Fitting a nanobody to a Dehalococcoidia monooxygenase

An arginine sits on a loop of the antibiotic biosynthesis monooxygenase from Dehalococcoidia bacterium, its long, greasy stem ending in a positive charge. The surrounding site includes helical leucines and phenylalanines, a stretch of strand and more arginines.

The target sequence: MIVLIANLKVTEGKGNDVIEAFKEVVPKIRQDPGTVAYNILQAADDPDKITVYEKYENLEALQYHGQTEHFREFGRSTRDLFAGRAEITRYEEVV

The starting binder, a 121-residue nanobody: DVQLQESGGGSVQAGGSLTLSCTASGLNAIFTSIGWYRQAPGKERELIATIMPFGLIAYKDSVQGRFIITRDNTGDNTKSTVTLQMNRLKPEDTAVYYCNTLDIDTRKETWGQGTRVTVSS

In silico complex, binder last:
Amino acid sequence: MIVLIANLKVTEGKGNDVIEAFKEVVPKIRQDPGTVAYNILQAADDPDKITVYEKYENLEALQYHGQTEHFREFGRSTRDLFAGRAEITRYEEVV
Amino acid sequence: DVQLQESGGGSVQAGGSLTLSCTASGLNAIFTSIGWYRQAPGKERELIATIMPFGLIAYKDSVQGRFIITRDNTGDNTKSTVTLQMNRLKPEDTAVYYCNTLDIDTRKETWGQGTRVTVSS
Repeated sequence: MIVLIANLKVTEGKGNDVIEAFKEVVPKIRQDPGTVAYNILQAADDPDKITVYEKYENLEALQYHGQTEHFREFGRSTRDLFAGRAEITRYEEVV
Repeated sequence: DVQLQESGGGSVQAGGSLTLSCTASGLNAIFTSIGWYRQAPGKERELIATIMPFGLIAYKDSVQGRFIITRDNTGDNTKSTVTLQMNRLKPEDTAVYYCNTLDIDTRKETWGQGTRVTVSS
């Protein structure tokens, strides 16, 4: 299992636009082979604070996810919504 | 330790093109984000383009549509070559350009020594 938490660098005032883009792509992402979970979290007190929880069976599944056309299209459609590099951390699922 | 070798800088007239290259070794390419920063005289260093381990790409607005970042991962996960194709260059693009690697697993960050790009009007 590979677990990632990505804290996105969202351009100020664009958080709801990011959420709308995710709503279109997440159903497709969840159908990718070996994708176990893909959840988008928006902070209750800050609409621009967005975190992605991702879980994959193995590295192959993670690589597949990053190469899909629907994820590449998501990246193109949202490039003006991000202020920089997402902060991504790998976790071990301990329980 | 990660070793970086940058190349491709130089001088060009406005409207011209340059290609920067960064070859990184001693890394784990699966977990390594590779990006380009630049620092103009009297300015802070800024991230202009990055490729994350999963292939997601981000560009700063000022270079969007003009610069293209690509990554050539061979079957050797300890090496990666990243290319920045810079098109329709403007005098405002004059800066020292730095390759940067960040391992998202270990959090280790490594910087290149920099490659100067000069764009004359």

All structures and binding outcomes here are computed estimates, and none has been measured. Numbering runs sequentially along each chain, without an antibody scheme. Each design mutates the baseline, meaning the best binder so far, in its recognition loops (CDR1, CDR2 and CDR3). The starting binder has no reliable placement on the target, so its contacts are unknown.

1. Could p.Ile57Glu, which puts an acid in place of a hydrophobic CDR2 residue, weaken the interaction? Yes, it is predicted to. Neither version docks convincingly, so contacts cannot explain why, and the starting binder remains the baseline.

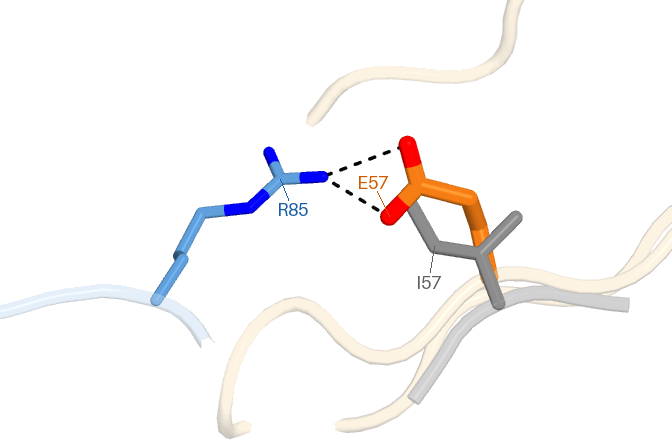
The p.Ile57Glu site and target Arg85, with the old binder overlaid on the new pose (old side chain gray, new orange, target blue). The close-ups each come from a single predicted structure, whose polar contacts are dashed; the discussion ignores those that don't recur across predictions.

2. Is p.Gly35Asp/p.Met52Phe/p.Leu56Thr worth synthesizing for tighter binding? No, it is expected to bind worse. CDR1 gains a charge while CDR2 gains a ring and a small polar side chain, but the placement stays uncertain and no single mutation can be blamed.

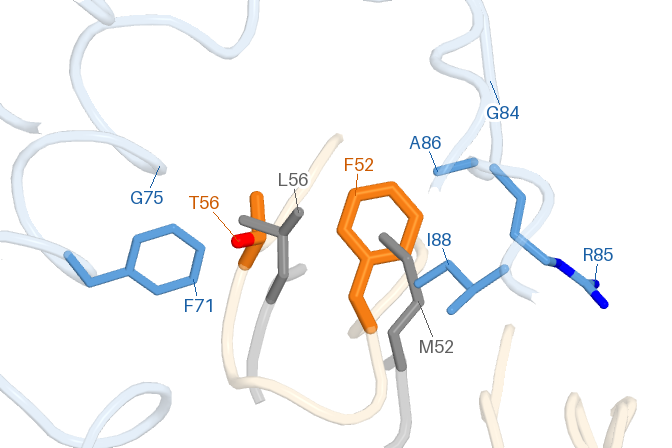
Mutations p.Met52Phe/p.Leu56Thr beside target Phe71, Arg85 and Ile88.

3. If we swap in p.Ile30Leu/p.Leu56Phe/p.Asp105Gly, does the binder hold on any differently? Yes, its modelled hold loosens. Reshaping hydrophobic residues in CDR1 and CDR2 while removing a CDR3 acid yields no trustworthy interface to inspect.

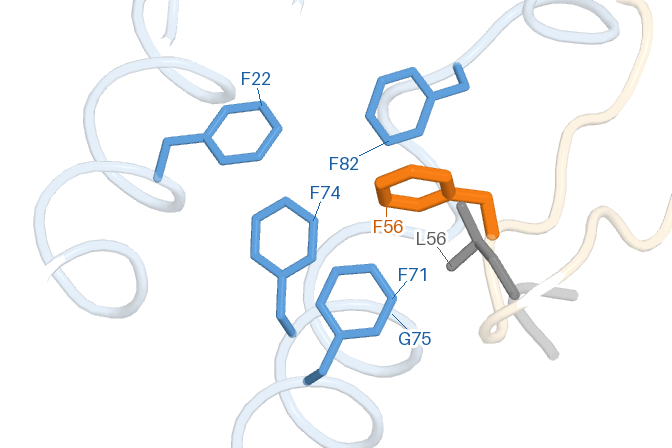
Mutation p.Leu56Phe among target Phe22, Phe71, Phe74 and Phe82.

4. Does p.Phe54Leu/p.Leu56Tyr/p.Asn100Ile make the association less stable? Yes, predicted stability falls. The mutations move aromatic bulk along CDR2 and take a polar amide from CDR3, with the binding geometry still unresolved.

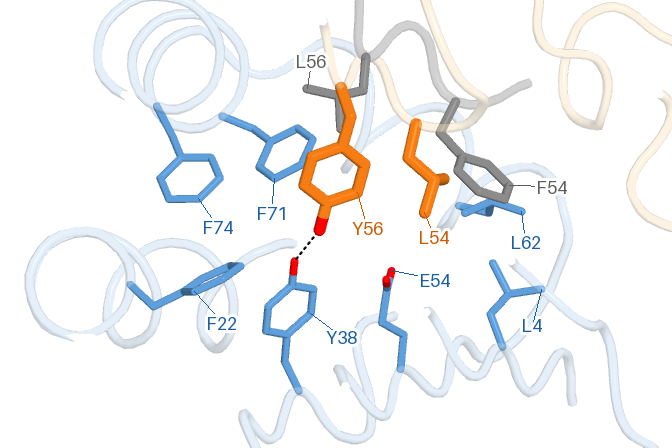
Mutations p.Phe54Leu/p.Leu56Tyr near target Leu62, Phe71 and Phe74.

5. Say we engineer p.Ser33Arg/p.Thr50Ile/p.Asp105Arg into the binder: gain, loss or no real change? A predicted loss. Extra positive charge may suit an arginine-rich site poorly, though without a dependable pose that is only a guess.

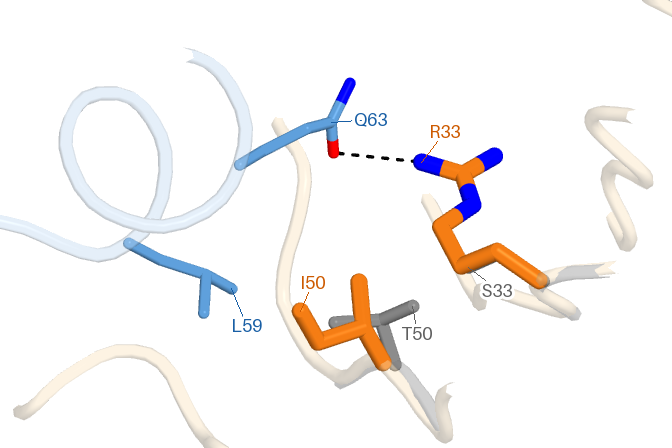
Mutations p.Ser33Arg/p.Thr50Ile with target Leu59 and Gln63, the old binder overlaid on the new pose.

6. Could p.Thr50Trp/p.Ile104Met/p.Glu109Trp weaken the interaction? Yes, the computed interaction is weaker. Tryptophans need a lot of room, but the structure is too uncertain to show whether crowding is the cause.

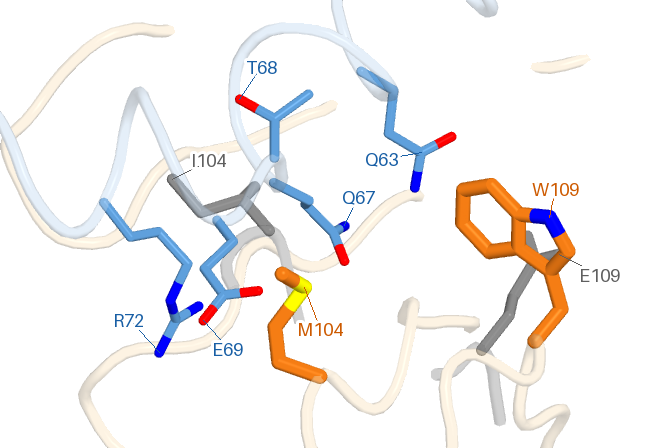
Mutations p.Ile104Met/p.Glu109Trp with target Gln63, Glu69 and Arg72, the old binder overlaid on the new pose.

7. Is p.Leu56Thr alone worth making for a tighter grip? No, predicted binding is worse. Threonine is shorter and more polar than leucine, so lost hydrophobic surface is a plausible reason, with no reliable contacts to confirm it.

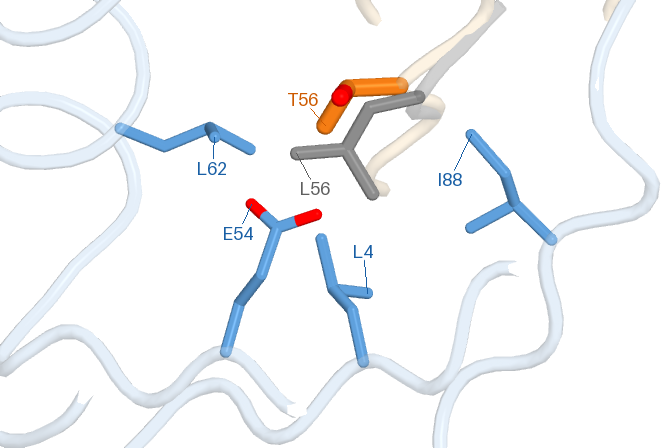
Mutation p.Leu56Thr with target Leu4, Leu62 and Ile88, the old binder overlaid on the new pose.

8. With p.Ile30Asn/p.Ile104Leu/p.Arg107Ala swapped in, does the binder's hold change? Yes, it is predicted to slacken. CDR1 becomes more polar and CDR3 sheds a positive charge, but no clear docking arrangement emerges to explain the result.

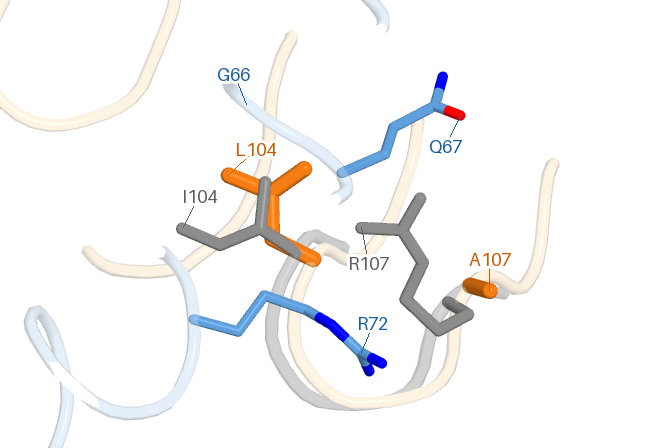
Mutations p.Ile104Leu/p.Arg107Ala with target Gly66, Gln67 and Arg72, the old binder overlaid on the new pose.

9. Does p.Ile30Arg, in CDR1, destabilize the association? Yes, the modelled association is less stable. This position may prefer a hydrophobic side chain to a long, charged one, although the pose remains doubtful.

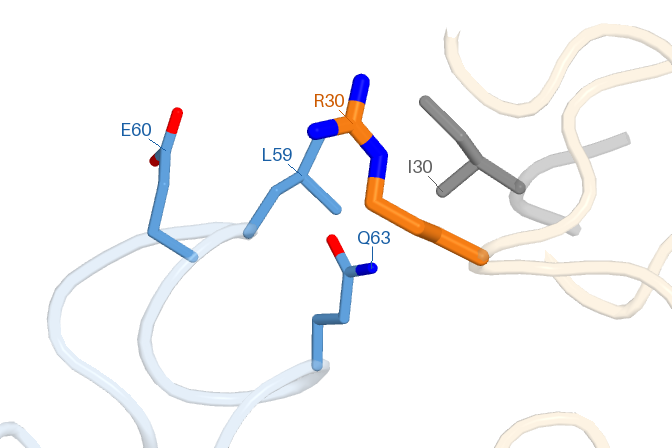
Mutation p.Ile30Arg beside target Leu59, Glu60 and Gln63.

10. Say we put p.Ser33Asp into CDR1: gain, loss or no real change? A predicted gain. The binder now has a credible pose, with its Asp33 lying against target Arg85 and forming a salt bridge, a pairing of opposite charges. That pairing probably helps fix the binder's orientation. As the only mutation, it earns the credit, and this design becomes the baseline.

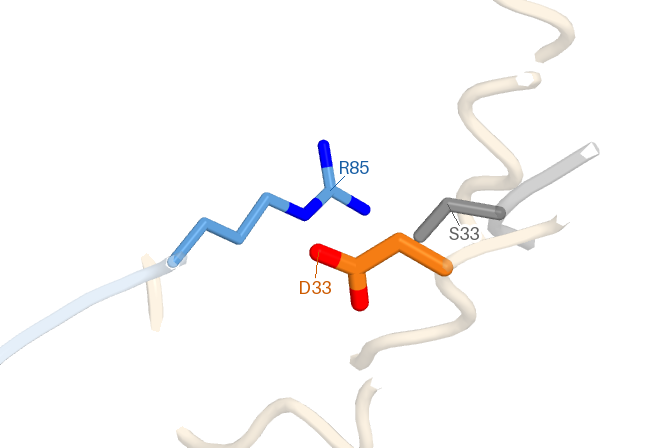
Mutation p.Ser33Asp beside target Arg85.

11. Could p.Asp33Tyr/p.Asn100Gln/p.Arg107Thr weaken the interaction? In the baseline, binder Asp33 pairs with target Arg85, binder Asn100 hydrogen-bonds to the same arginine, and binder Arg107 grazes target Ile88 and Thr89. Yes, the predicted weakening is large, and the pose becomes unreliable. Losing the acid is the likeliest cause, given design 10, but the other mutations may contribute. The baseline stays.

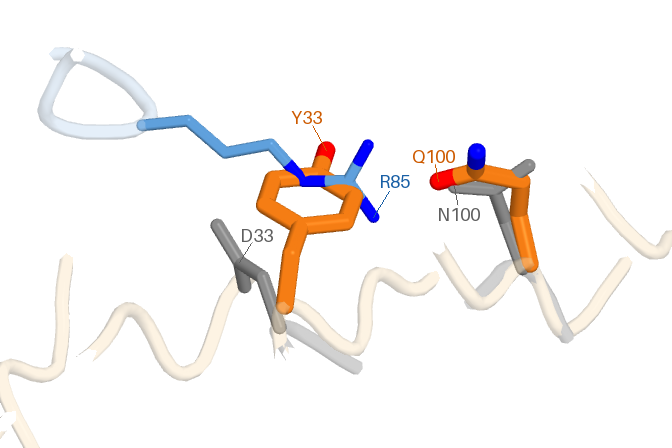
Mutations p.Asp33Tyr/p.Asn100Gln with target Arg85, the variant overlaid on the earlier pose.

12. Is p.Phe31Leu/p.Ile57Glu/p.Ile104Val worth synthesizing for tighter binding? Beforehand, binder Phe31 rests on target Leu59 and Leu62, binder Ile57 on target Arg79, and binder Ile104 on target Ile88. Yes, binding is expected to improve, and all three mutations join the baseline. Binder Leu31 only brushes target Leu59, Leu62 and Arg90, binder Val104 keeps the contact with target Ile88, and binder Glu57 forms a salt bridge with target Arg79. That bridge is a tempting explanation, though it is not isolated here. The same glutamate fares worse in design 1, so any benefit may depend on its neighbours, perhaps on binder Asp33 setting the pose.

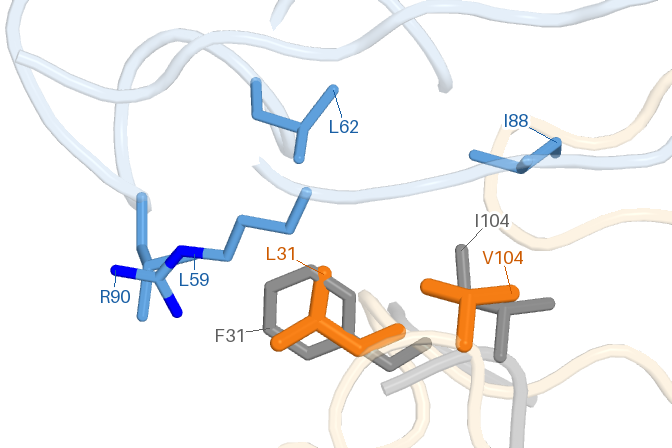
Mutations p.Phe31Leu/p.Ile104Val near target Leu59, Leu62, Ile88 and Arg90.

13. If we swap in p.Phe54Ser/p.Thr101Gln/p.Thr106Lys, does the binder hold on differently? Binder Phe54 leans on target Phe71 and Ile88, while neither threonine has a consistent target partner. Yes, the modelled hold is far weaker, and the baseline stands. Binder Ser54 reaches only target Phe71, and binder Gln101 and Lys106 make no lasting contact. Elsewhere, binder Met52 picks up target Ile88, but binder Ile30 leaves target Leu62 and binder Glu109 loses its salt bridge to target Arg85. This suggests a wider shift of the interface, with no single mutation identifiable as the cause.

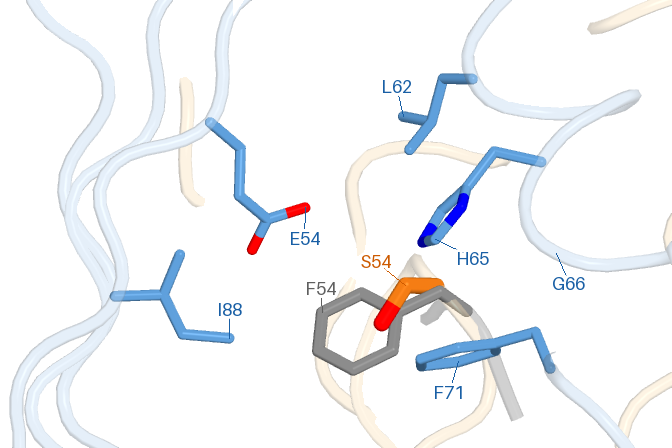
Mutation p.Phe54Ser beside target Leu62, Phe71 and Ile88.

14. Does p.Ile30Arg/p.Leu31Ile/p.Leu102Gln make the association less stable? Binder Ile30 nestles against target Leu59, Leu62 and Gln63, binder Leu31 skims those leucines and target Arg90, and binder Leu102 lies along target Arg85. Yes, predicted stability drops sharply, leaving no dependable pose, and the mutations are dropped. Charged or polar groups probably substitute badly for these hydrophobic contacts, consistent with the lone arginine mutation in design 9.

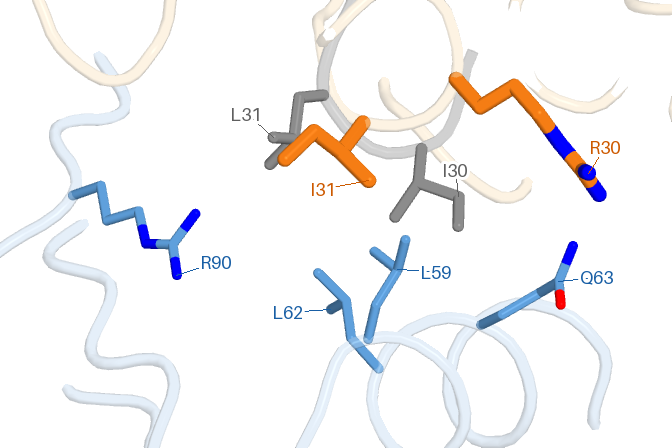
Mutations p.Ile30Arg/p.Leu31Ile near target Leu59, Leu62, Gln63 and Arg90.

15. Say we engineer in p.Pro53Met/p.Leu56Asp/p.Asn100Asp: gain, loss or no real change? Binder Pro53 sits against target Ile88, binder Leu56 meets target Phe74, and binder Asn100 hydrogen-bonds to target Arg85. The prediction is a large loss, with no settled placement, so the baseline is unchanged. An acid beside a phenylalanine may be costly to bury, and removing proline may loosen CDR2. Whatever an extra acid near target Arg85 offers, it does not rescue this combination.

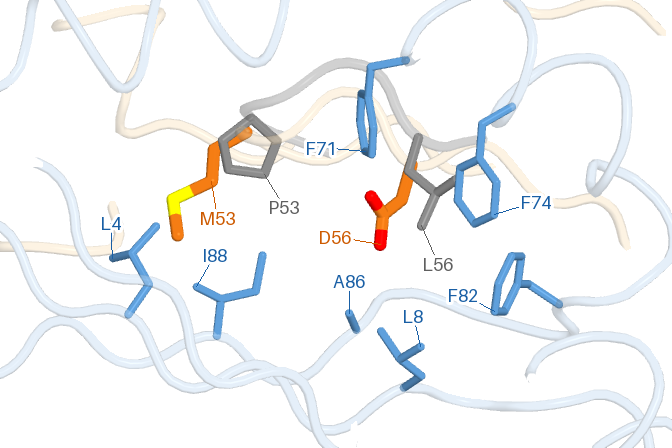
Mutations p.Pro53Met/p.Leu56Asp with target Phe71, Phe74 and Ile88, the variant overlaid on the earlier pose.

16. Could p.Ile34Gly/p.Phe54Ser/p.Thr101Gln weaken the interaction? Binder Ile34 just reaches target Arg85, binder Phe54 leans on target Phe71 and Ile88, and binder Thr101 has no regular partner. Unlikely: the interaction is predicted to strengthen, and all three mutations enter the baseline. Binder Gly34 still grazes target Arg85, binder Ser54 keeps only target Phe71, and binder Gln101 remains unengaged, so the contacts do not explain the gain. Design 13 shares the serine and glutamine, which suggests that its Lys106 is harmful, that Gly34 helps here, perhaps by letting CDR1 adjust, or both.

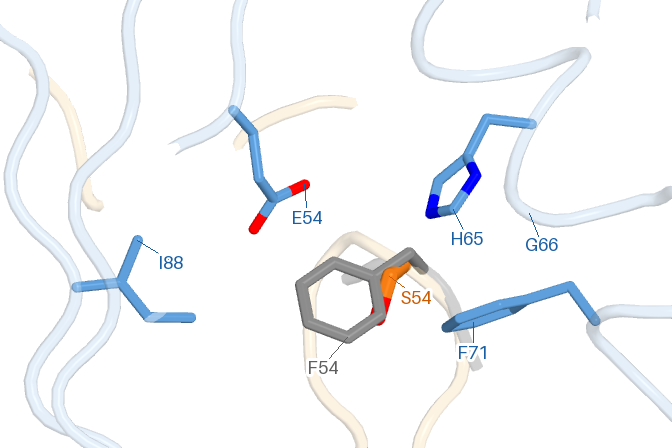
Mutation p.Phe54Ser beside target His65, Phe71 and Ile88.

17. Is p.Leu31Arg/p.Leu56Gly/p.Tyr59Leu worth making for tighter binding? Binder Leu31 now rests on target Leu59, binder Leu56 on target Phe71 and Phe74, and binder Tyr59 on target Arg79. No, it is expected to bind far worse, and its placement becomes uncertain. Glycine offers the phenylalanines no side chain, arginine brings charge to a hydrophobic contact, and leucine lacks tyrosine's flat ring. Any of these could contribute.

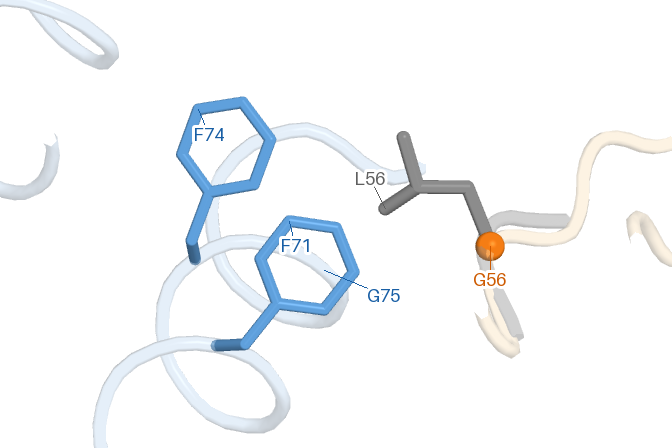
Mutation p.Leu56Gly with target Phe71, Phe74 and Gly75, the variant overlaid on the earlier pose.

The best overall is design 16, with a confidently modelled interface and far better predicted binding than the start. It carries p.Phe31Leu/p.Ser33Asp/p.Ile34Gly/p.Phe54Ser/p.Ile57Glu/p.Thr101Gln/p.Ile104Val.

Its sequence: DVQLQESGGGSVQAGGSLTLSCTASGLNAILTDGGWYRQAPGKERELIATIMPSGLEAYKDSVQGRFIITRDNTGDNTKSTVTLQMNRLKPEDTAVYYCNQLDVDTRKETWGQGTRVTVSS

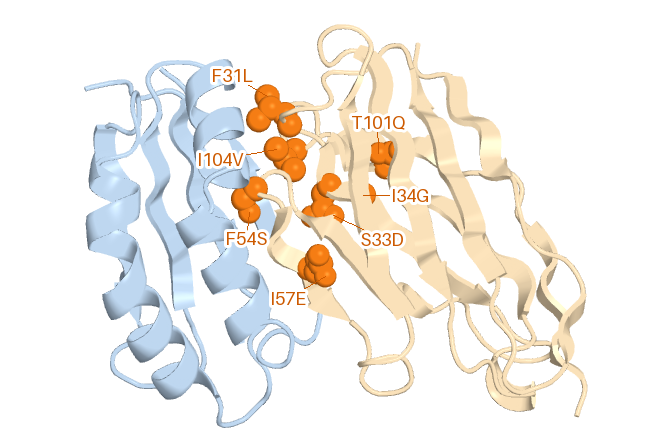
The whole final complex, with the target pale blue, the binder pale orange and side chains that differ from the start as orange spheres.

What does this target want from a binder? The predictions most clearly favor an acid at binder position 33, facing target Arg85. Around that arginine, the binder also supplies a salt bridge from Glu109, a hydrogen bond from Asn100 and close contact from Leu47, Thr50 and Leu102. Other arginines meet acids too: target Arg79 pairs with binder Glu57 while resting against binder Tyr59, and target Arg90 pairs with binder Asp105.

Elsewhere, the predictions favor modestly sized hydrophobic side chains. Binder Ile30 and Leu31 cover the helix around target Leu59, binder Leu56 meets target Phe71 and Phe74, and binder Met52, Pro53 and Val104 gather around target Ile88. Binder position 54 can do without a ring in at least one combination.

The predictions argue against giving up the acid at binder position 33, putting arginine at binder positions 30 or 31, or making binder position 56 small or polar. Designs with an aromatic residue at 56 also fare worse. Much of this evidence comes from grouped mutations or uncertain poses, so the broad pattern is firmer than any single prohibition: acids opposite the target's arginines, with hydrophobic contacts preserved between them.